The target was a Rap1a immunity protein domain-containing protein from Bosea sp. BK604. Its site comprised helices and adjoining loops, with charged side chains beside nonpolar ones. The binder was an antibody Fv, numbered sequentially along each chain. All structures and effects on binding were computed, not measured.

Target sequence: MRRWLALAGFVAVMVTATSARAEMAAKLWLERYDAAGDGKPVYEIQIRSIENGISWVQASLKTEKTICPPGNLVLQDKQIVSILREASRRNPDIADAPLGAALFYSLRGVFPCDKR

Starting antibody: VH: EVQLQESGPSLVKPSQTLSLTCSVTGDSIELSYRSWIRKFPGNKLEYMGYISGWGKTYYHPSLKSRISITRDTSKNQHYLQLSSVTTEDTATYYCANLLNGYWGEGTLVTVSA VL: DIVLTQSPATLSVTPGDSVSLSCRASQSVEDLLHWYQQKSHESPRLLIKYATERMSGIPSRFSGSGSGTDFTLSINSVETEDFGMYFCQQSKSYPWTFGGGTKLEIK

Each design was compared with the parent sequence, the best one up to that point.

Design 1 combined heavy Ser52Asp (CDR-H2) with light Asp31Gln (CDR-L1). The serine had grazed target Asp93, while the aspartate had formed salt bridges with target Arg89 and Arg90, near the like-charged Glu86. The design was far less likely to bind, by the model, and had no reliable pose. Either adding an acid beside Asp93 or removing one from the arginines could have been responsible.

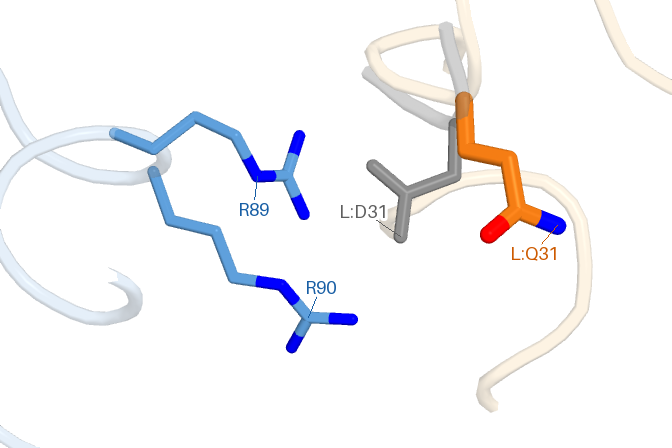
Light Asp31Gln overlaid on the parent pose, with the old side chain gray, the new one orange and target Arg89 and Arg90 blue. Only one of the repeated predictions is pictured each time, with dashes for its possible hydrogen bonds; the text follows the consensus of the predictions, so the two can differ.

Design 2 carried heavy Tyr33Ala (CDR-H1), light Asp31Ile and light Tyr94Val (CDR-L3). Heavy Tyr33 had lain against target Asp93 and hydrogen-bonded to its backbone, light Asp31 had paired with the arginines, and light Tyr94 had touched target Pro92. It scored far below the parent and could not be placed with confidence. The effects of losing two rings and a charge could not be separated.

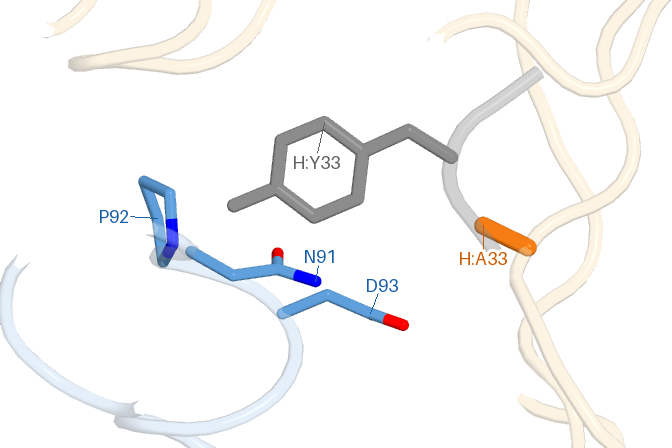
Heavy Tyr33Ala with target Asn91, Pro92 and Asp93.

Design 3, light Tyr94Phe, removed the hydroxyl from the ring beside target Pro92. It was a better predicted binder and became the parent. The phenylalanine made no steady contact, but the pose shifted, and in CDR-H2 heavy Trp54 gained a hydrogen bond to the target Asp93 backbone and heavy Tyr58 one to target Asp96. The benefit was therefore probably indirect.

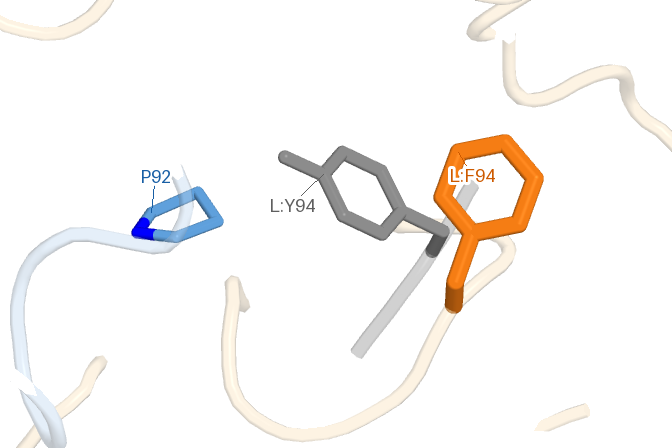
Light Tyr94Phe with target Pro92.

Design 4 joined heavy Leu99Pro (CDR-H3), light Asp31Gly and light Tyr50Met (CDR-L2). The leucine had contacted target Asn91, the aspartate had bridged the arginines, and the tyrosine had rested against target Arg90 and bonded to its backbone. The combination came out far behind in the prediction, without a dependable pose. Lost charge, lost packing or a proline-constrained loop could each have contributed.

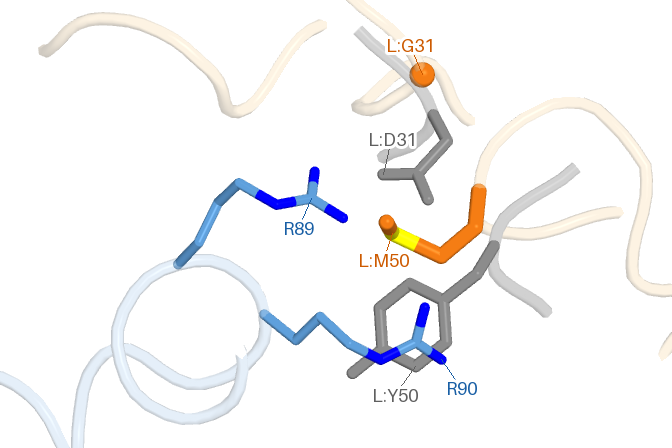
Light Tyr50Met and Asp31Gly with target Arg89 and Arg90.

Design 5 made only light Asp31Leu, replacing the partner of target Arg89 and Arg90 with a nonpolar residue of similar size. It was expected to be a much weaker binder, and its placement was uncertain. The carboxylate thus appeared essential, and its loss may have sufficed to explain designs 1, 2 and 4.

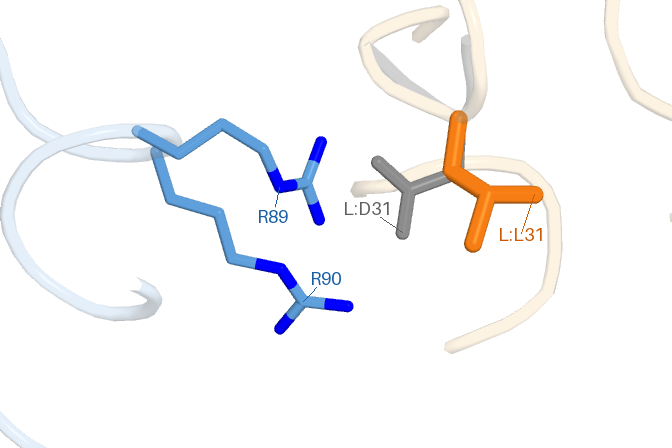
Light Asp31Leu overlaid on the parent pose, with target Arg89 and Arg90.

Design 6 paired heavy Ile29His (CDR-H1) with heavy Gly53Ser (CDR-H2). The isoleucine had no steady contact, and the glycine backbone had bonded to target Asp93. This design scored above the parent and replaced it. The serine kept the backbone bond and added its hydroxyl, a good partner for a carboxylate. Heavy His29 made no lasting contact, but neighbouring Glu30 gained a salt bridge to target Arg108, so either change may have helped.

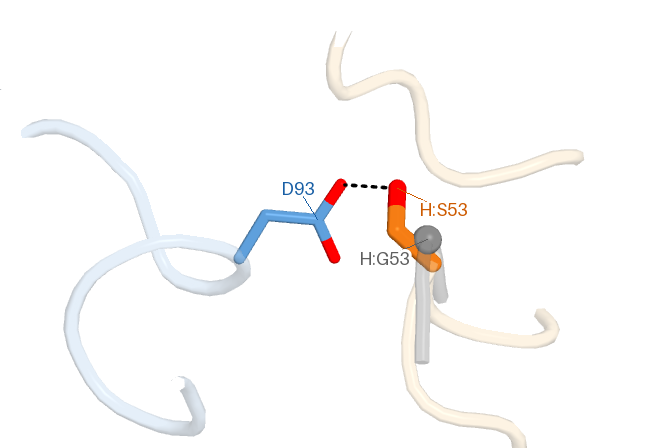
Heavy Gly53Ser with target Asp93.

Design 7, heavy Ser32Asn (CDR-H1), altered a residue whose backbone bonded to target Asp93. It came out level in the prediction and was not kept. The bond persisted, as a main-chain contact often can, and heavy Leu31 gained contact with target Ile94 to no evident benefit.

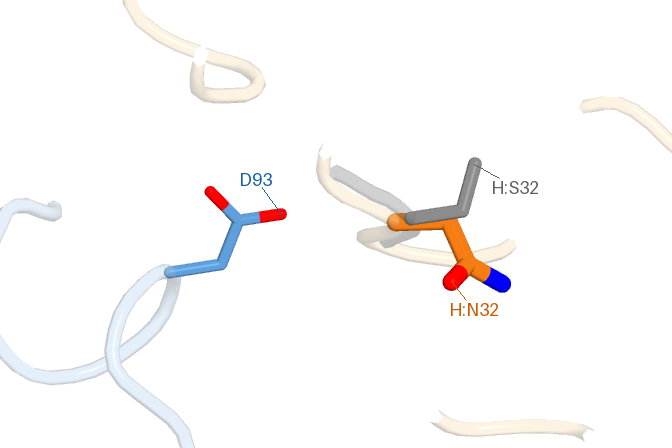
Heavy Ser32Asn with target Asp93.

Design 8 comprised heavy His29Ser, heavy Tyr33Thr and light Lys92His (CDR-L3). Only the tyrosine had steadily engaged the target, covering Pro92 and Asp93 and bonding to the latter through the backbone. By the model, the design was more likely to bind, and it became the parent. Heavy Ser29 gained a backbone bond to target Arg108, heavy Thr33 only brushed the target, and light His92 stayed out of contact. No single change could be credited.

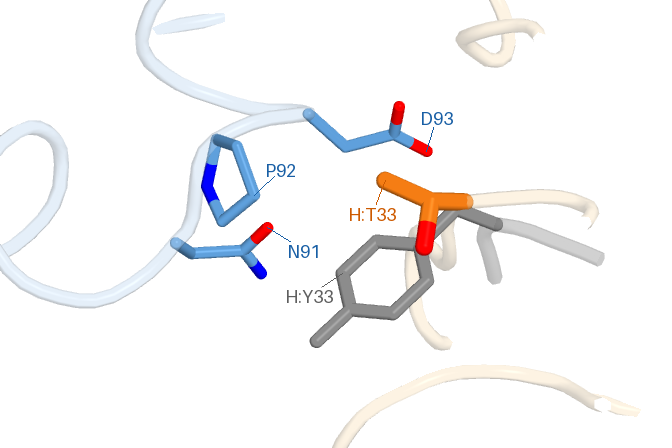
Heavy Tyr33Thr with target Asn91, Pro92 and Asp93.

Design 9, light Asp31Arg, reversed the charge facing target Arg89 and Arg90. The result was a far poorer predicted binder. The new arginine made no stable contact, probably because like charges repelled. Heavy-chain gains at target Pro92, Asp93 and Tyr105 did not make up for the salt bridges.

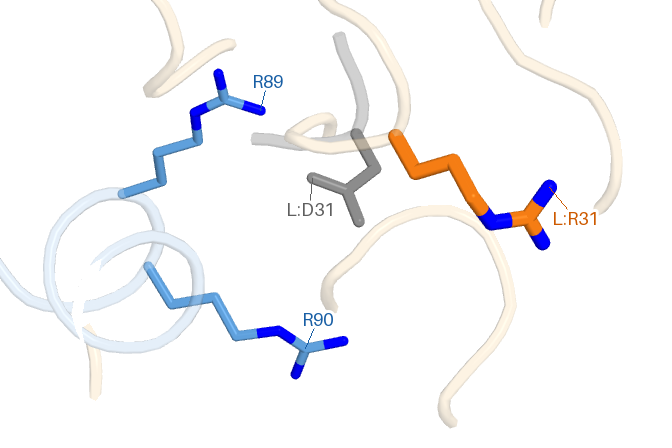
Light Asp31Arg with target Arg89 and Arg90.

Design 10, heavy Leu31Met (CDR-H1), exchanged a side chain nestled against target Asp93, Ile94 and Tyr105. It scored about the same, and the parent stood. Methionine reached the same residues, suggesting that either nonpolar chain fitted.

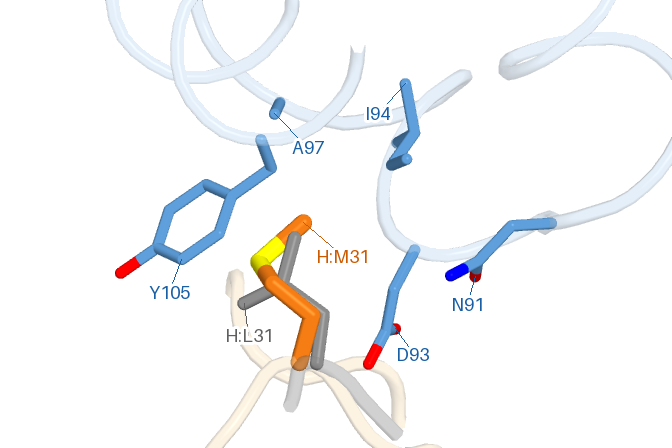
Heavy Leu31Met with target Asn91, Asp93, Ile94, Ala97 and Tyr105.

Design 11 introduced heavy Ser32Gly with light Asp31Phe and Leu32Met (CDR-L1). The original residues had supplied, respectively, a backbone bond to target Asp93, the paired salt bridges and contact with target Arg90. It fell far behind in the prediction. Glycine retained the bond, phenylalanine lay against Arg90 and methionine touched both arginines, but packing apparently could not replace charge pairing.

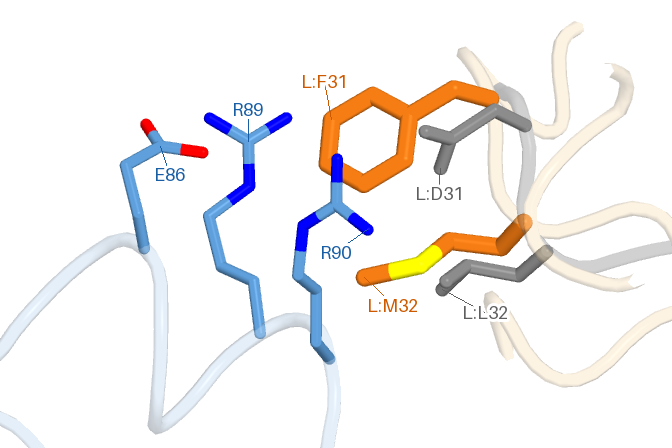
Light Asp31Phe and Leu32Met with target Glu86, Arg89 and Arg90.

Design 12, heavy Ser29Ala, changed the residue whose backbone bonded to target Arg108. Predicted binding was essentially unchanged, and the serine stayed. Alanine had no steady contact, which implied that the bond contributed little.

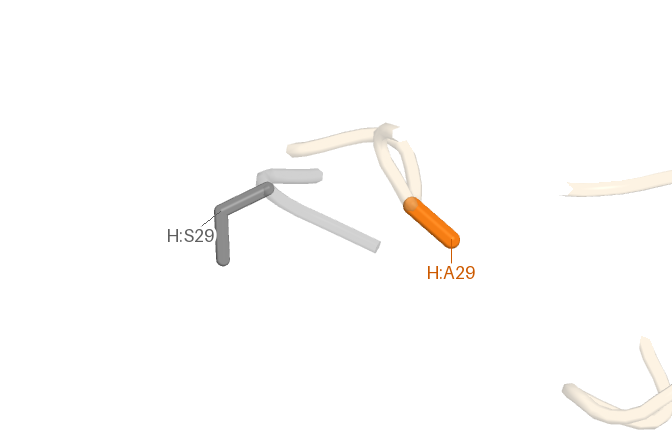
Heavy Ser29Ala, with the parent overlaid on the new pose and no target residue near enough to draw.

Design 13 made three CDR-H1 changes, heavy Ser28Thr, Ser32Asn and Thr33Tyr. Ser28 had no regular contact, Ser32 had its backbone bond to target Asp93, and Thr33 had skimmed target Pro92 and Asp93. The design scored on a par with the parent, which was retained. Thr28 stayed clear, Asn32 kept the bond, and Tyr33 recovered its earlier contacts, so the ring seemed optional in this background.

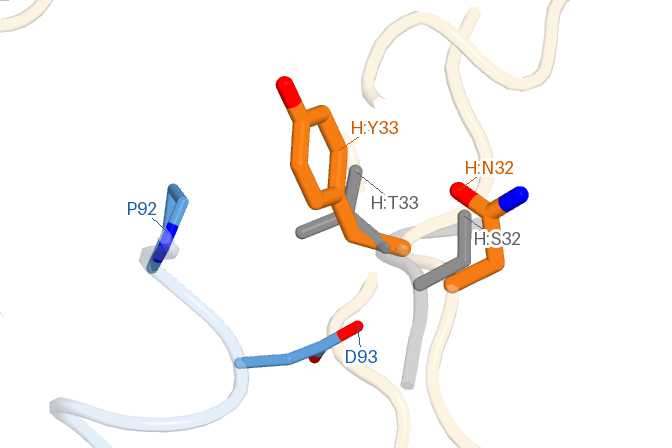
Heavy Thr33Tyr and Ser32Asn with target Pro92 and Asp93.

Design 14, heavy Ser52Tyr, enlarged a residue in slight contact with target Asp93 and Asp96. Much weaker binding was expected of it. Tyrosine pressed against both aspartates and hydrogen-bonded to Asp96, but heavy Ser32 and Ser53 lost their bonds to Asp93. The ring probably displaced contacts worth more than its own.

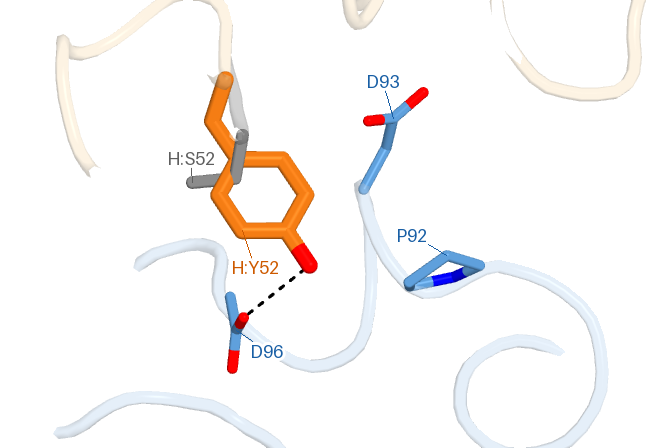
Heavy Ser52Tyr with target Pro92, Asp93 and Asp96.

Design 15 coupled heavy Glu30Asp (CDR-H1) with light Tyr50Leu. The glutamate had paired with target Arg108, and the tyrosine had touched target Arg90 and bonded to its backbone. The design was about as likely to bind, by the model, and was set aside. Aspartate kept the salt bridge and met target Tyr105, while leucine kept the packing without the bond. Light Leu32 lost contact with Arg90, but new heavy-chain bonds to target Asp93 and Asp96 may have compensated.

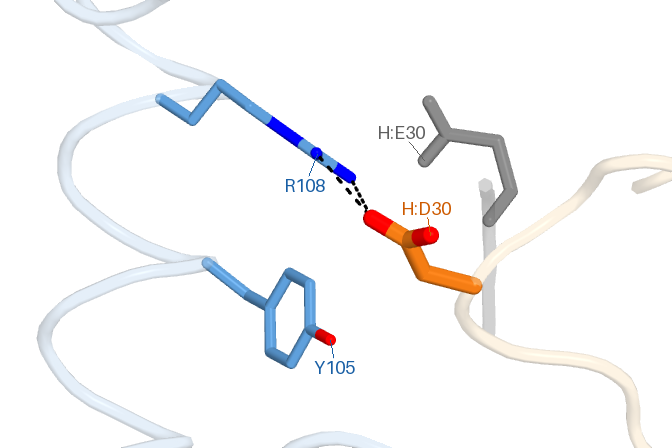
Heavy Glu30Asp, with the parent overlaid on the new pose, beside target Tyr105 and Arg108.

Design 16, heavy Ser32Asp, put an acid at the position whose backbone bonded to target Asp93. It came out ahead in the prediction and became the parent. The bond remained, and heavy Leu98 (CDR-H3) gained contact with target Pro92. The contacts did not explain why aspartate helped where asparagine had not.

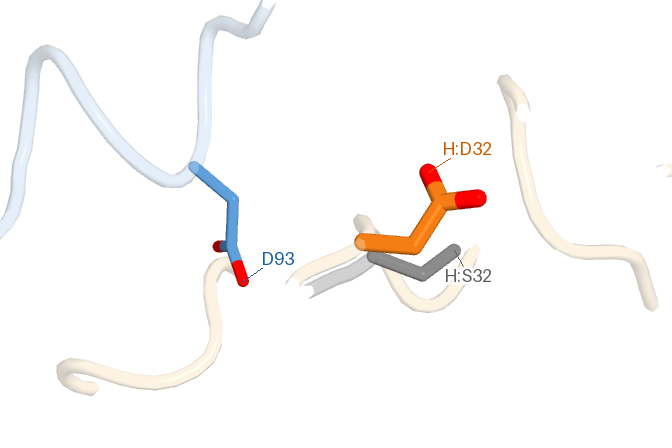
Heavy Ser32Asp with target Asp93.

Design 17, heavy Leu31Ala, shortened a residue that touched target Asp93, Ile94 and Tyr105 and bonded to target Asn91 through its backbone. It was a comparable predicted binder, and leucine was retained. Only the Ile94 contact disappeared, while heavy Trp54 reached Tyr105, suggesting that bulk at this position was dispensable.

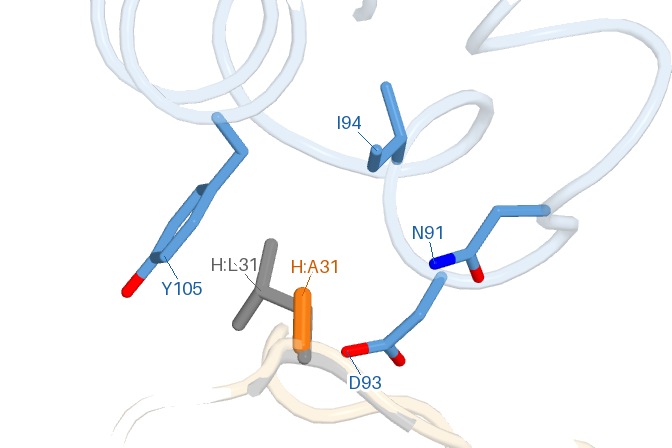
Heavy Leu31Ala with target Asn91, Asp93, Ile94 and Tyr105.

The best sequence overall was design 16, which scored far above the start and had a confidently modelled interface. It carried heavy Ile29Ser, Ser32Asp, Tyr33Thr and Gly53Ser, and light Lys92His and Tyr94Phe.

Final antibody: VH: EVQLQESGPSLVKPSQTLSLTCSVTGDSSELDTRSWIRKFPGNKLEYMGYISSWGKTYYHPSLKSRISITRDTSKNQHYLQLSSVTTEDTATYYCANLLNGYWGEGTLVTVSA VL: DIVLTQSPATLSVTPGDSVSLSCRASQSVEDLLHWYQQKSHESPRLLIKYATERMSGIPSRFSGSGSGTDFTLSINSVETEDFGMYFCQQSHSFPWTFGGGTKLEIK

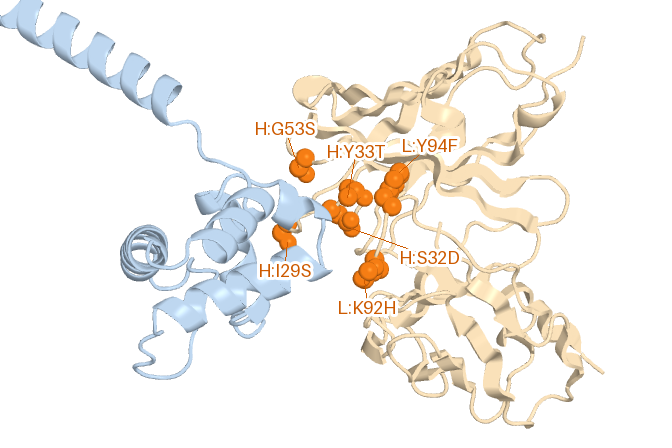
The final complex, with the target pale blue, the antibody pale orange and side chains differing from the start as orange spheres.

The predictions favored acidic residues facing target Arg89 and Arg90, above all light Asp31, accompanied by light Glu30 and Glu53. They also favored hydrogen bonds to target Asp93 from heavy Ser53 and the backbone of heavy Asp32, with a small serine at heavy 52 that joined heavy Tyr58 in bonding to target Asp96. In the best model, heavy Trp54 covered target Ala97, Pro98 and Ala101, and heavy Leu98 and light Trp96 met target Pro92, although these three antibody residues were never varied. Phenylalanine was preferred to tyrosine at light 94, while heavy 31 accepted both small and larger aliphatic side chains. The changes to avoid, by the model, were a neutral or positive residue at light 31 and a bulky ring at heavy 52.